# Minibinder variants against DinB

The target is damage-inducible protein DinB from Acidobacteriota.

Target sequence: MIPLTTFKQLFDYNYWTRDRQLEACAPLAPELFTRAVGGSFPSLRDTLAHLMLVEWIWHERWCGRSPRTFPAYAEFPSPEALGRRWSEIERDVRGFVAGLADDALARPVTYSNLKGETWTYPLWRLLYHLLNHQSYHRGQVTSQLRQLGATPAPVDFLLYLDARK

Starting binder sequence: MTERKKEILKLIEEFIDKYGKKYKDDEEPKELKKIFVEFFKERGLTEKEISDYKAPFFGMRKMP

Co-folded model of the target and the binder:
């Protein structure tokens, strides 16, 4: 089983990455942030809002709630609006992980998804699921930044480790 | 939260209750997206409101 100290490090990496990608968004003209990139590919704003809301809903689920509704993406028209809301969610997520007892990672968590299905997993699998999900979309954000003419910062895990030395 | 936002979120709960279990594929179902648009148009949402709530709904629905 992945130790709690490793999860704390991976969440710190997640937010280090978020910060670097939001910094790369800041020089973009506002209309580029919400511009559709390619055919059915969502905008940079939509991808980042999805990442943020996935952290929010998983924190809700870890706490025994299963919300079924979500804010509209129009509530997050800029990197600054995203950053403000995401900082609140980050505080909740970091607080949850920091408050875990040594044996909490094996605790079963039950939630209901939007398809009406009920699932039960040990907490550590859900923490890992979120971190893995965020890593998948991290590549999509990098690609969208390049398509929009931004200079995406490197976000490799080993670079994060070097930055923390 | 505005009264309009509360009204829209209540309608989304009604949509989930009526259609949420009908199309359970991990893929993006064309039929459910069409029904989503029609359901909310009939209930007075603008095209912008529908678009703004459609993206997070289907993005989150893909997740287990």
């Amino acid at each position: 089983m992945i130790p709690l100290t490793t999860f704390k490090q991976l969440f710190d990496y997640n937010y280090w990455t978020r910060d670097r990608q939001l910094e790369a968004c800041a020089p973009l003209a506002p209309e580029l942030f919400t511009r559709a990139v390619g055919g059915s590919f969502p905008s940079l704003r939509d991808t980042l809002a999805h990442l943020m809301l996935v952290e929010w809903i998983w924190h809700e689920r870890w706490c025994g709630r299963s919300p079924r509704t979500f804010p509209a993406y129009a509530e997050f028209p800029s990197p600054e609006a995203l950053g403000r809301r995401w900082s609140e969610i980050e505080r909740d997520v970091r607080g949850f992980v920091a408050g875990l007892a040594d044996d909490a990672l094996a605790r079963p968590v039950t939630y209901s998804n939007l398809k009406g299905e009920t699932w039960t997993y040990p907490l550590w699998r859900l923490l890992y699921h979120l971190l893995n999900h965020q890593s998948y979309h991290r590549g999509q954000v990098t690609s969208q930044l390049r398509q929009l003419g931004a200079t995406p910062a490197p976000v490799d895990f080993l670079l994060y480790l070097d930055a923390r030395k | 939260m505005t009264e309009r936002k509360k009204e829209i979120l209540k309608l989304i709960e009604e949509f989930i209750d009526k259609y949420g279990k009908k199309y359970k594929d991990d893929e993006e179902p064309k039929e459910l997206k069409k029904i989503f648009v029609e359901f909310f148009k009939e209930r007075g949402l603008t095209e912008k409101e529908i678009s703004d709530y459609k993206a997070p709904f289907f993005g989150m629905r893909k997740m287990p």

All structures and binding outcomes described here are computational predictions, not measurements.

## K30P

Binder Lys30, in helix 2, has no lasting contact with the target. Changing it to proline is predicted to be advantageous, and this mutant becomes the parent sequence. Pro30 does not engage the target either, so the contacts do not explain the gain. Proline may act indirectly by restricting the backbone.

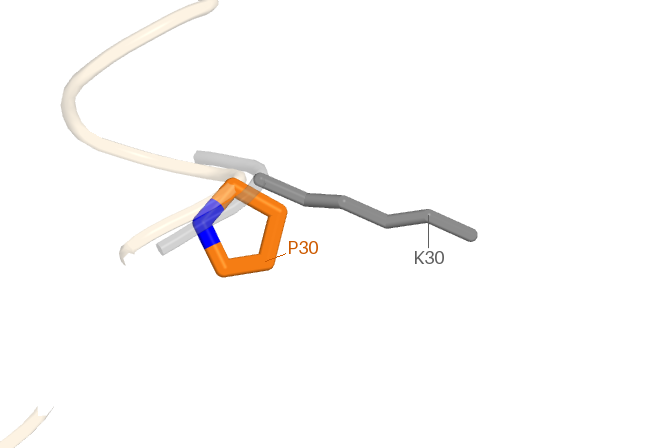
K30P, with the old side chain gray and the new one orange; target residues, blue in close-ups, are too distant to appear here. In every panel, a dashed line is a polar contact in that particular model; a bond that most other predictions lack is treated as absent in the text.

## K24Y

Binder Lys24, in a loop, lies against target Lys115 and hydrogen-bonds to it through the backbone. With tyrosine here, predicted binding is much weaker, and the parent sequence stays. Tyr24 still meets Lys115, but the hydrogen bond disappears, and binder Phe57 and Arg61 leave target Leu114. The bulky ring may disturb the fit around this target loop.

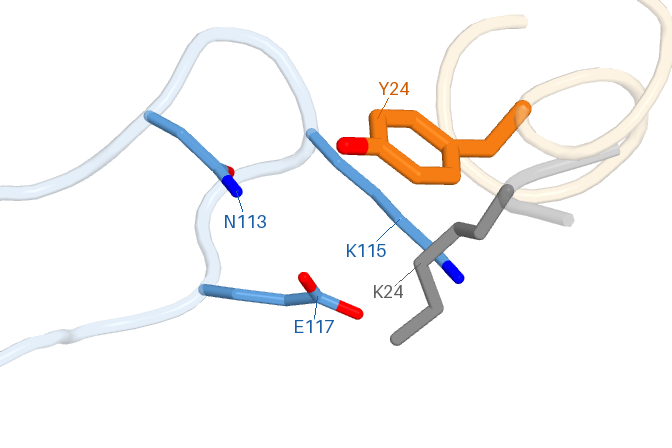
K24Y beside target Asn113, Lys115 and Glu117.

## P56T/M63I

Binder Pro56, in helix 3, rests on target Tyr73, while Met63, in the C-terminal tail, touches target Val54. Together, threonine and isoleucine are predicted to be helpful, and both join K30P in the parent sequence.

Thr56 contacts target Phe70, Ala72 and Tyr73 and hydrogen-bonds to the Tyr73 backbone. Ile63 sits against target His50, Val54 and Trp58, a largely nonpolar patch that plausibly suits a branched hydrocarbon. Either change could account for the gain.

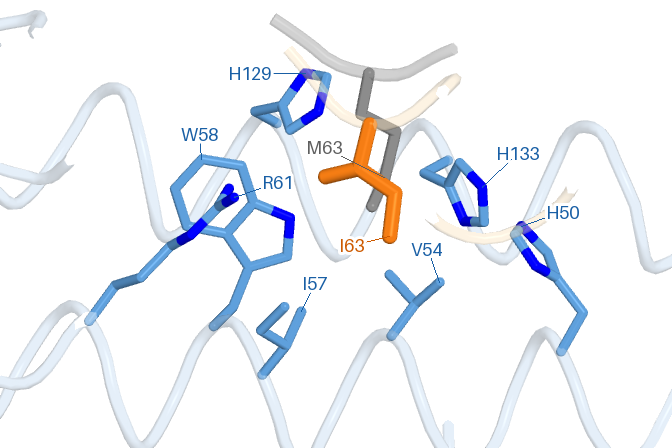
M63I among target His50, Val54, Ile57, Trp58 and their neighbors.

## I16Y/D17H

In binder helix 1, Ile16 leans on target Arg68 and Asp17 forms a salt bridge with it. The change to tyrosine and histidine is predicted to be very damaging and is not kept. Tyr16 contacts target Phe70 and Leu114 instead, while His17 only grazes target Lys115. Releasing Arg68 is a likely cause, though the effects of the two changes cannot be separated.

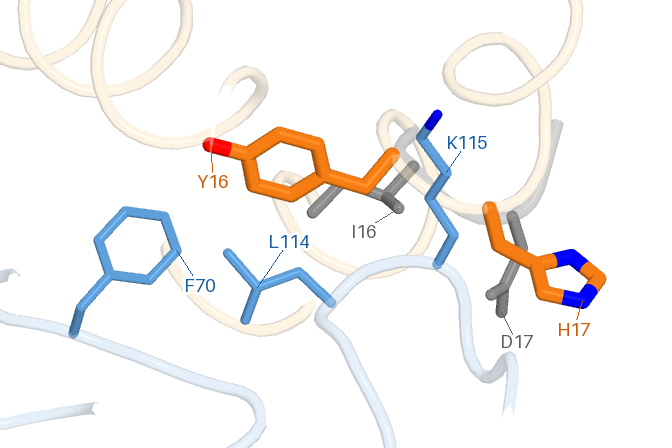
I16Y/D17H near target Phe70, Leu114 and Lys115, with the old binder overlaid on the new pose.

## K5Q/T56S

Binder Lys5, in helix 1, forms a salt bridge with target Glu75, and Thr56 contacts target Phe70, Ala72 and Tyr73. Glutamine and serine at these positions are predicted to be tolerated, with no clear gain, so the parent sequence stands. Gln5 loses the salt bridge. Ser56 stays on Ala72 and Tyr73 but gives up Phe70 and the hydrogen bond to Tyr73. This suggests that neither polar interaction is essential.

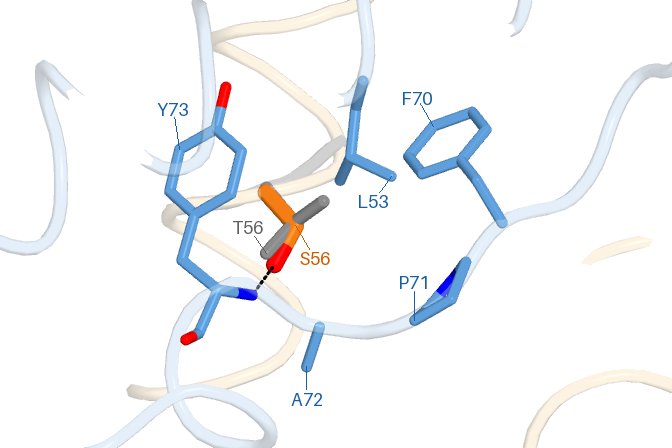
T56S with target Leu53, Phe70, Pro71, Ala72 and Tyr73.

## K5A

This mutant trims binder Lys5, the partner of target Glu75, to alanine. Predicted binding is essentially unchanged, and the parent sequence keeps lysine. Ala5 scarcely reaches Glu75, so the salt bridge probably adds little, as is common for charge pairs that compete with water.

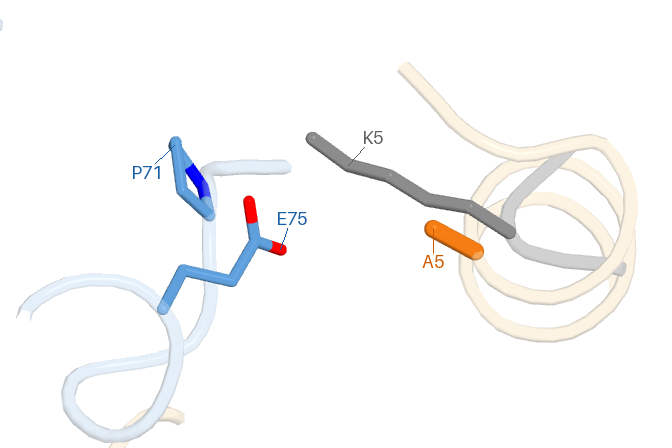
K5A near target Pro71 and Glu75.

## K21D

Binder Lys21, a loop residue lying against target Gly116, becomes aspartate. The charge reversal is predicted to be harmless but offers no advantage and is not adopted. Asp21 leaves Gly116 and only brushes target Lys115. The other contacts hold, so the one with Gly116 appears dispensable.

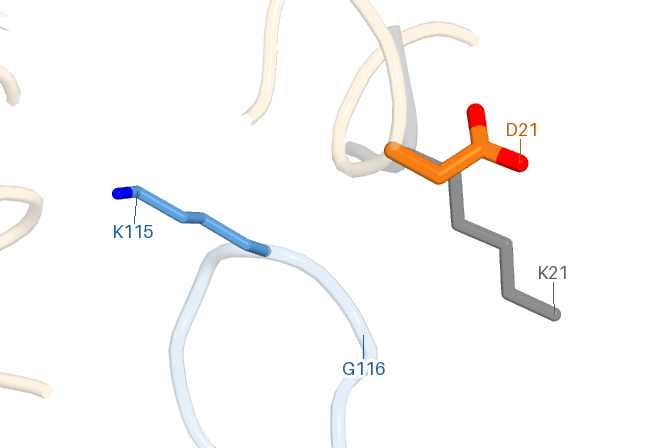
K21D beside target Lys115 and Gly116.

## I12E

Binder Ile12, in helix 1, is only marginally in touch with target Arg68 and Thr69. Glutamate here is predicted to be harmful, so isoleucine stays. Glu12 settles against Thr69 without forming a salt bridge to Arg68. Meanwhile, binder Glu27, Thr56 and Phe57 lose target Lys115, Phe70 and Leu114, respectively, although binder Met60 gains contacts. A charge at this nonpolar position may shift how the helices sit on the target.

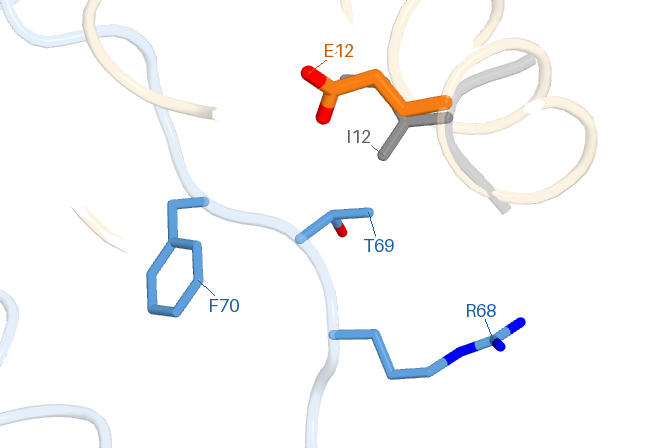
I12E with target Arg68, Thr69 and Phe70.

## L9S/I63R

Binder Leu9, in helix 1, touches target Thr69, and Ile63 covers target His50, Val54 and Trp58. Serine and arginine make predicted binding far weaker, and neither is kept. Ser9 still reaches Thr69, whereas Arg63 leaves the patch and hydrogen-bonds to target His133. Lost hydrophobic packing is a plausible cause, but the smaller side chain at position 9 may contribute.

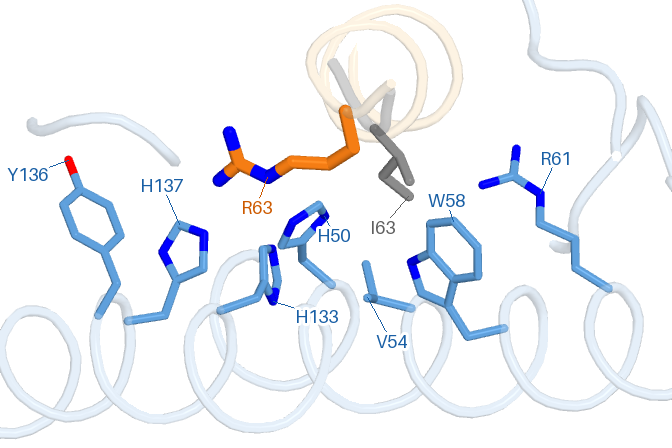
I63R among target residues including His50, Val54, Trp58 and His133.

## I12V/R61E

Binder Ile12 skims target Arg68 and Thr69, while binder Arg61, in helix 3, lies along target Leu114 and Lys115. The change to valine and glutamate is predicted to be highly damaging, leaving the parent sequence in place. Val12 has no stable contact, and Glu61 nearly loses Leu114 and Lys115 even though its charge complements the lysine. The packing of the long arginine may matter more than charge matching, although Val12 could share the blame.

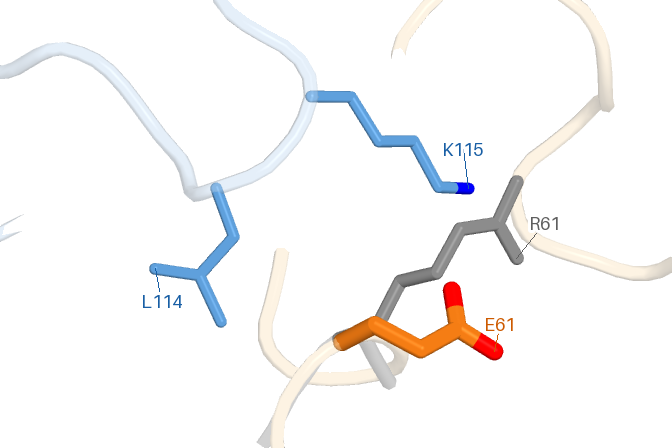
R61E beside target Leu114 and Lys115.

## E13Q/R61Q

Binder Glu13, in helix 1, contacts target Thr69 and forms a salt bridge with target Arg68, and binder Arg61 rests on target Leu114 and Lys115. With glutamine at both positions, predicted binding is much weaker, and the mutant is set aside. Gln13 keeps only faint contact with Arg68, as does Gln61 with Leu114 and Lys115. This again fits a packing role for binder Arg61, but the lost salt bridge could matter as much.

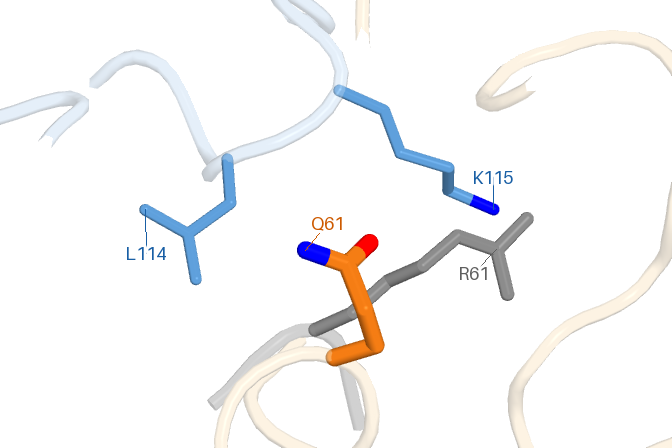
R61Q beside target Leu114 and Lys115.

## K5H

Histidine replaces binder Lys5, which pairs with target Glu75. The change is predicted to be harmful and is not carried forward. His5 hydrogen-bonds to Glu75 in place of the salt bridge. Since alanine loses that bridge without penalty, the contacts do not explain this result.

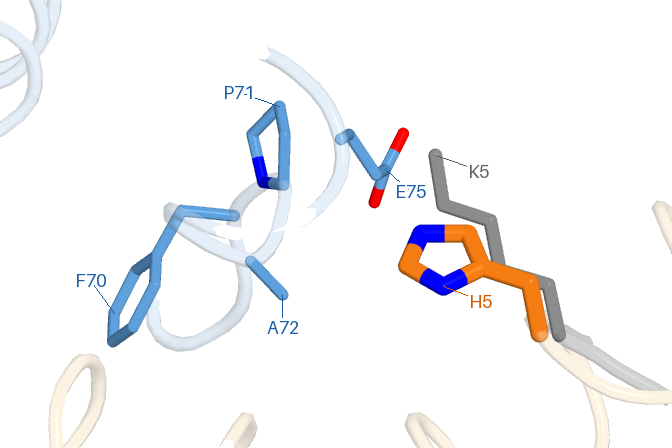
K5H with target Phe70, Pro71, Ala72 and Glu75.

## D52T/Y53F

In binder helix 3, Asp52 touches target Ala74 and Tyr53 touches target Ala72. Predicted binding is weaker with threonine and phenylalanine, so the parent sequence is retained. Phe53 holds on to Ala72, but Thr52 hardly reaches either alanine. Looser contact at position 52 or removal of the tyrosine hydroxyl could be responsible.

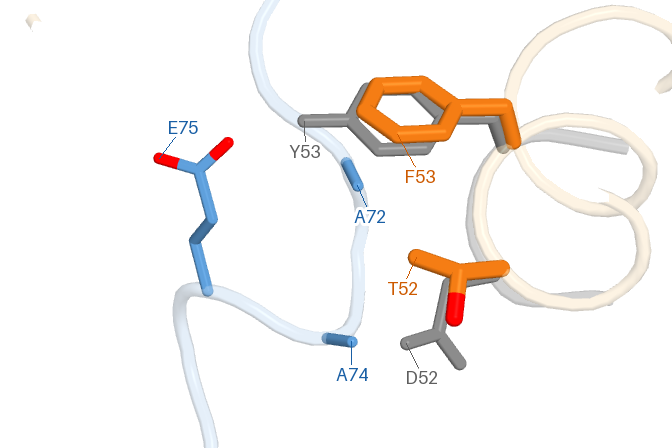
D52T/Y53F near target Ala72, Ala74 and Glu75.

## D17H/K21N

Binder Asp17 pairs with target Arg68, and Lys21 meets target Gly116. Histidine and asparagine here are predicted to be damaging and are dropped. His17 has no lasting contact, Asn21 only grazes target Lys115, and binder Glu13 also loses its salt bridge to Arg68. Because K21D is tolerated, losing the acid at position 17 is the likelier cause.

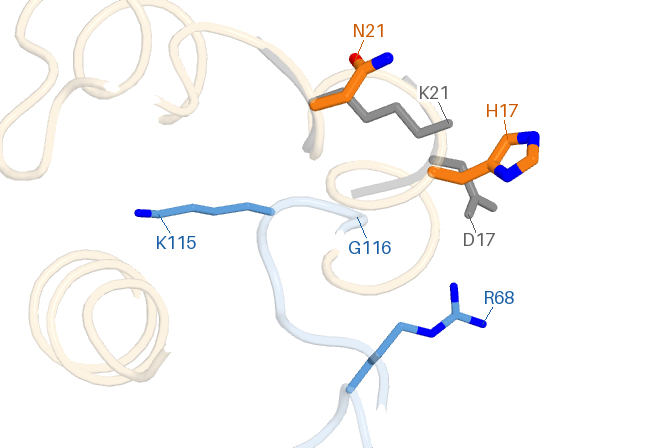
D17H/K21N with target Arg68, Lys115 and Gly116.

## F57M

Binder Phe57, in helix 3, presses against target Leu114. Methionine gives weaker predicted binding, so phenylalanine remains. Met57 contacts target Phe70 instead, and the salt bridges from binder Glu13 to target Arg68 and from binder Glu27 to target Lys115 disappear. A rigid ring may support Leu114 better than a flexible chain does.

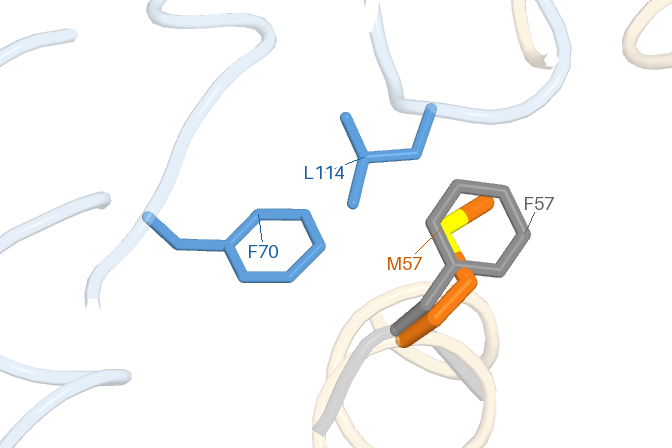
F57M with target Phe70 and Leu114.

## T56L

Binder Thr56 fits against target Phe70, Ala72 and Tyr73 and hydrogen-bonds to the Tyr73 backbone. Leucine is predicted to be very harmful and is not adopted. Leu56 touches target Phe70, Pro71 and Tyr73, losing Ala72 and the hydrogen bond. The tolerated serine mutant also lacks that bond, so the likelier problem is a larger, nonpolar side chain close to the target backbone.

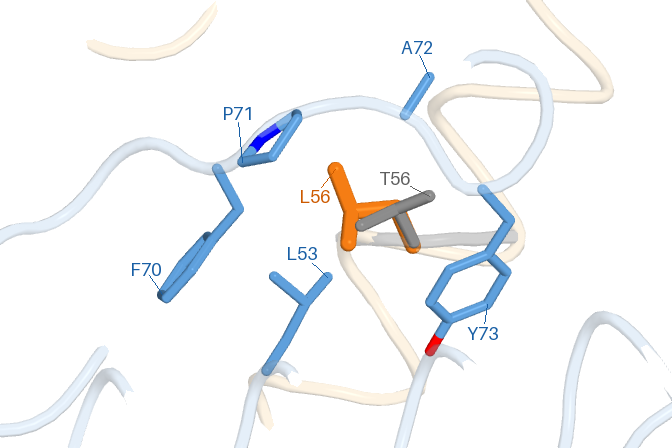
T56L with target Leu53, Phe70, Pro71, Ala72 and Tyr73.

## I16E/G20D

Binder Ile16 rests on target Arg68, and Gly20, in the following loop, lightly touches target Leu114 and Lys115. Making both acidic leaves predicted binding far weaker, and the parent sequence stands. Neither new residue holds a target contact, and binder Leu9 and Glu13 come away from target Thr69. Helix 1 seems to be dislodged, perhaps by the loss of nonpolar packing at position 16 or of glycine's flexibility at position 20.

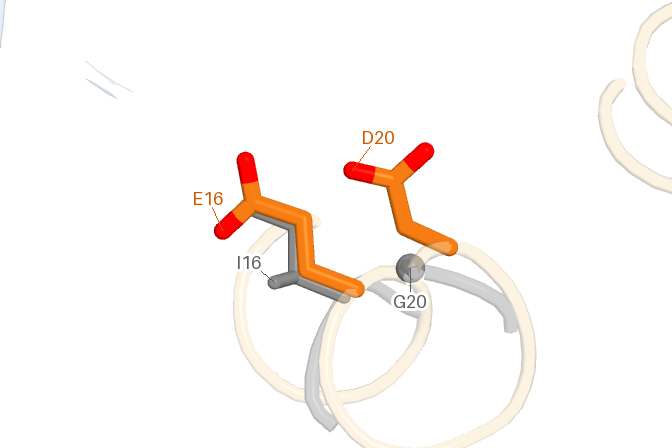
I16E/G20D, with the old binder overlaid on the new pose and no target residue near enough to show.

## K30P/P56T/M63I and what the predictions favor

The best design overall carries K30P/P56T/M63I. Its predicted binding is far stronger than that of the starting binder, and its interface is modelled with confidence.

Final binder sequence: MTERKKEILKLIEEFIDKYGKKYKDDEEPPELKKIFVEFFKERGLTEKEISDYKATFFGMRKIP

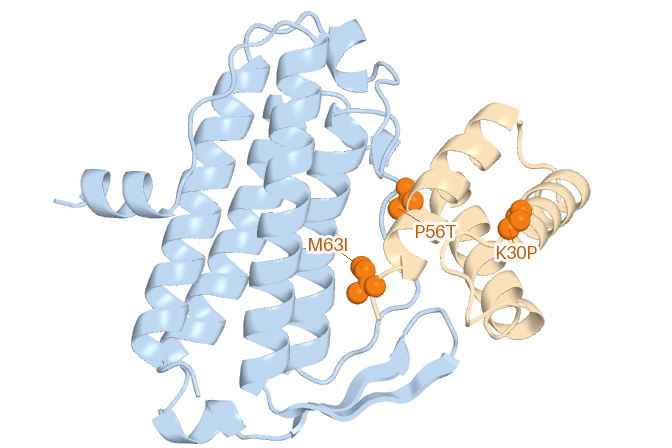
The final complex, with the target pale blue, the binder pale orange and the side chains changed by K30P/P56T/M63I as orange spheres.

In binder helix 1, the predictions favor acids at positions 13 and 17 and an aliphatic residue at 16, all directed at target Arg68. Around target Leu114 and Lys115, they favor binder Lys24, an aromatic ring at 57 and arginine at 61, despite the nearby positive charge. Binder position 56 suits a small hydroxyl side chain beside target Ala72 and Tyr73. Hydrophobic residues cover the target's helical surface, with binder Ile63 on Val54 and Trp58, and binder Met60, which is never varied, on Leu53 and Ile57. Proline is preferred at position 30, away from the interface.

Binder positions 5 and 21 allow some variation, although histidine at 5 is disfavored. The predictions also argue against tyrosine at 24, glutamate at 12, leucine at 56 and methionine at 57. With less certainty, since the evidence comes from paired changes, they favor keeping Gly20, Asp52 and Tyr53, and avoiding loss of the acids facing target Arg68, a shorter side chain at binder position 61 or a charge at 63.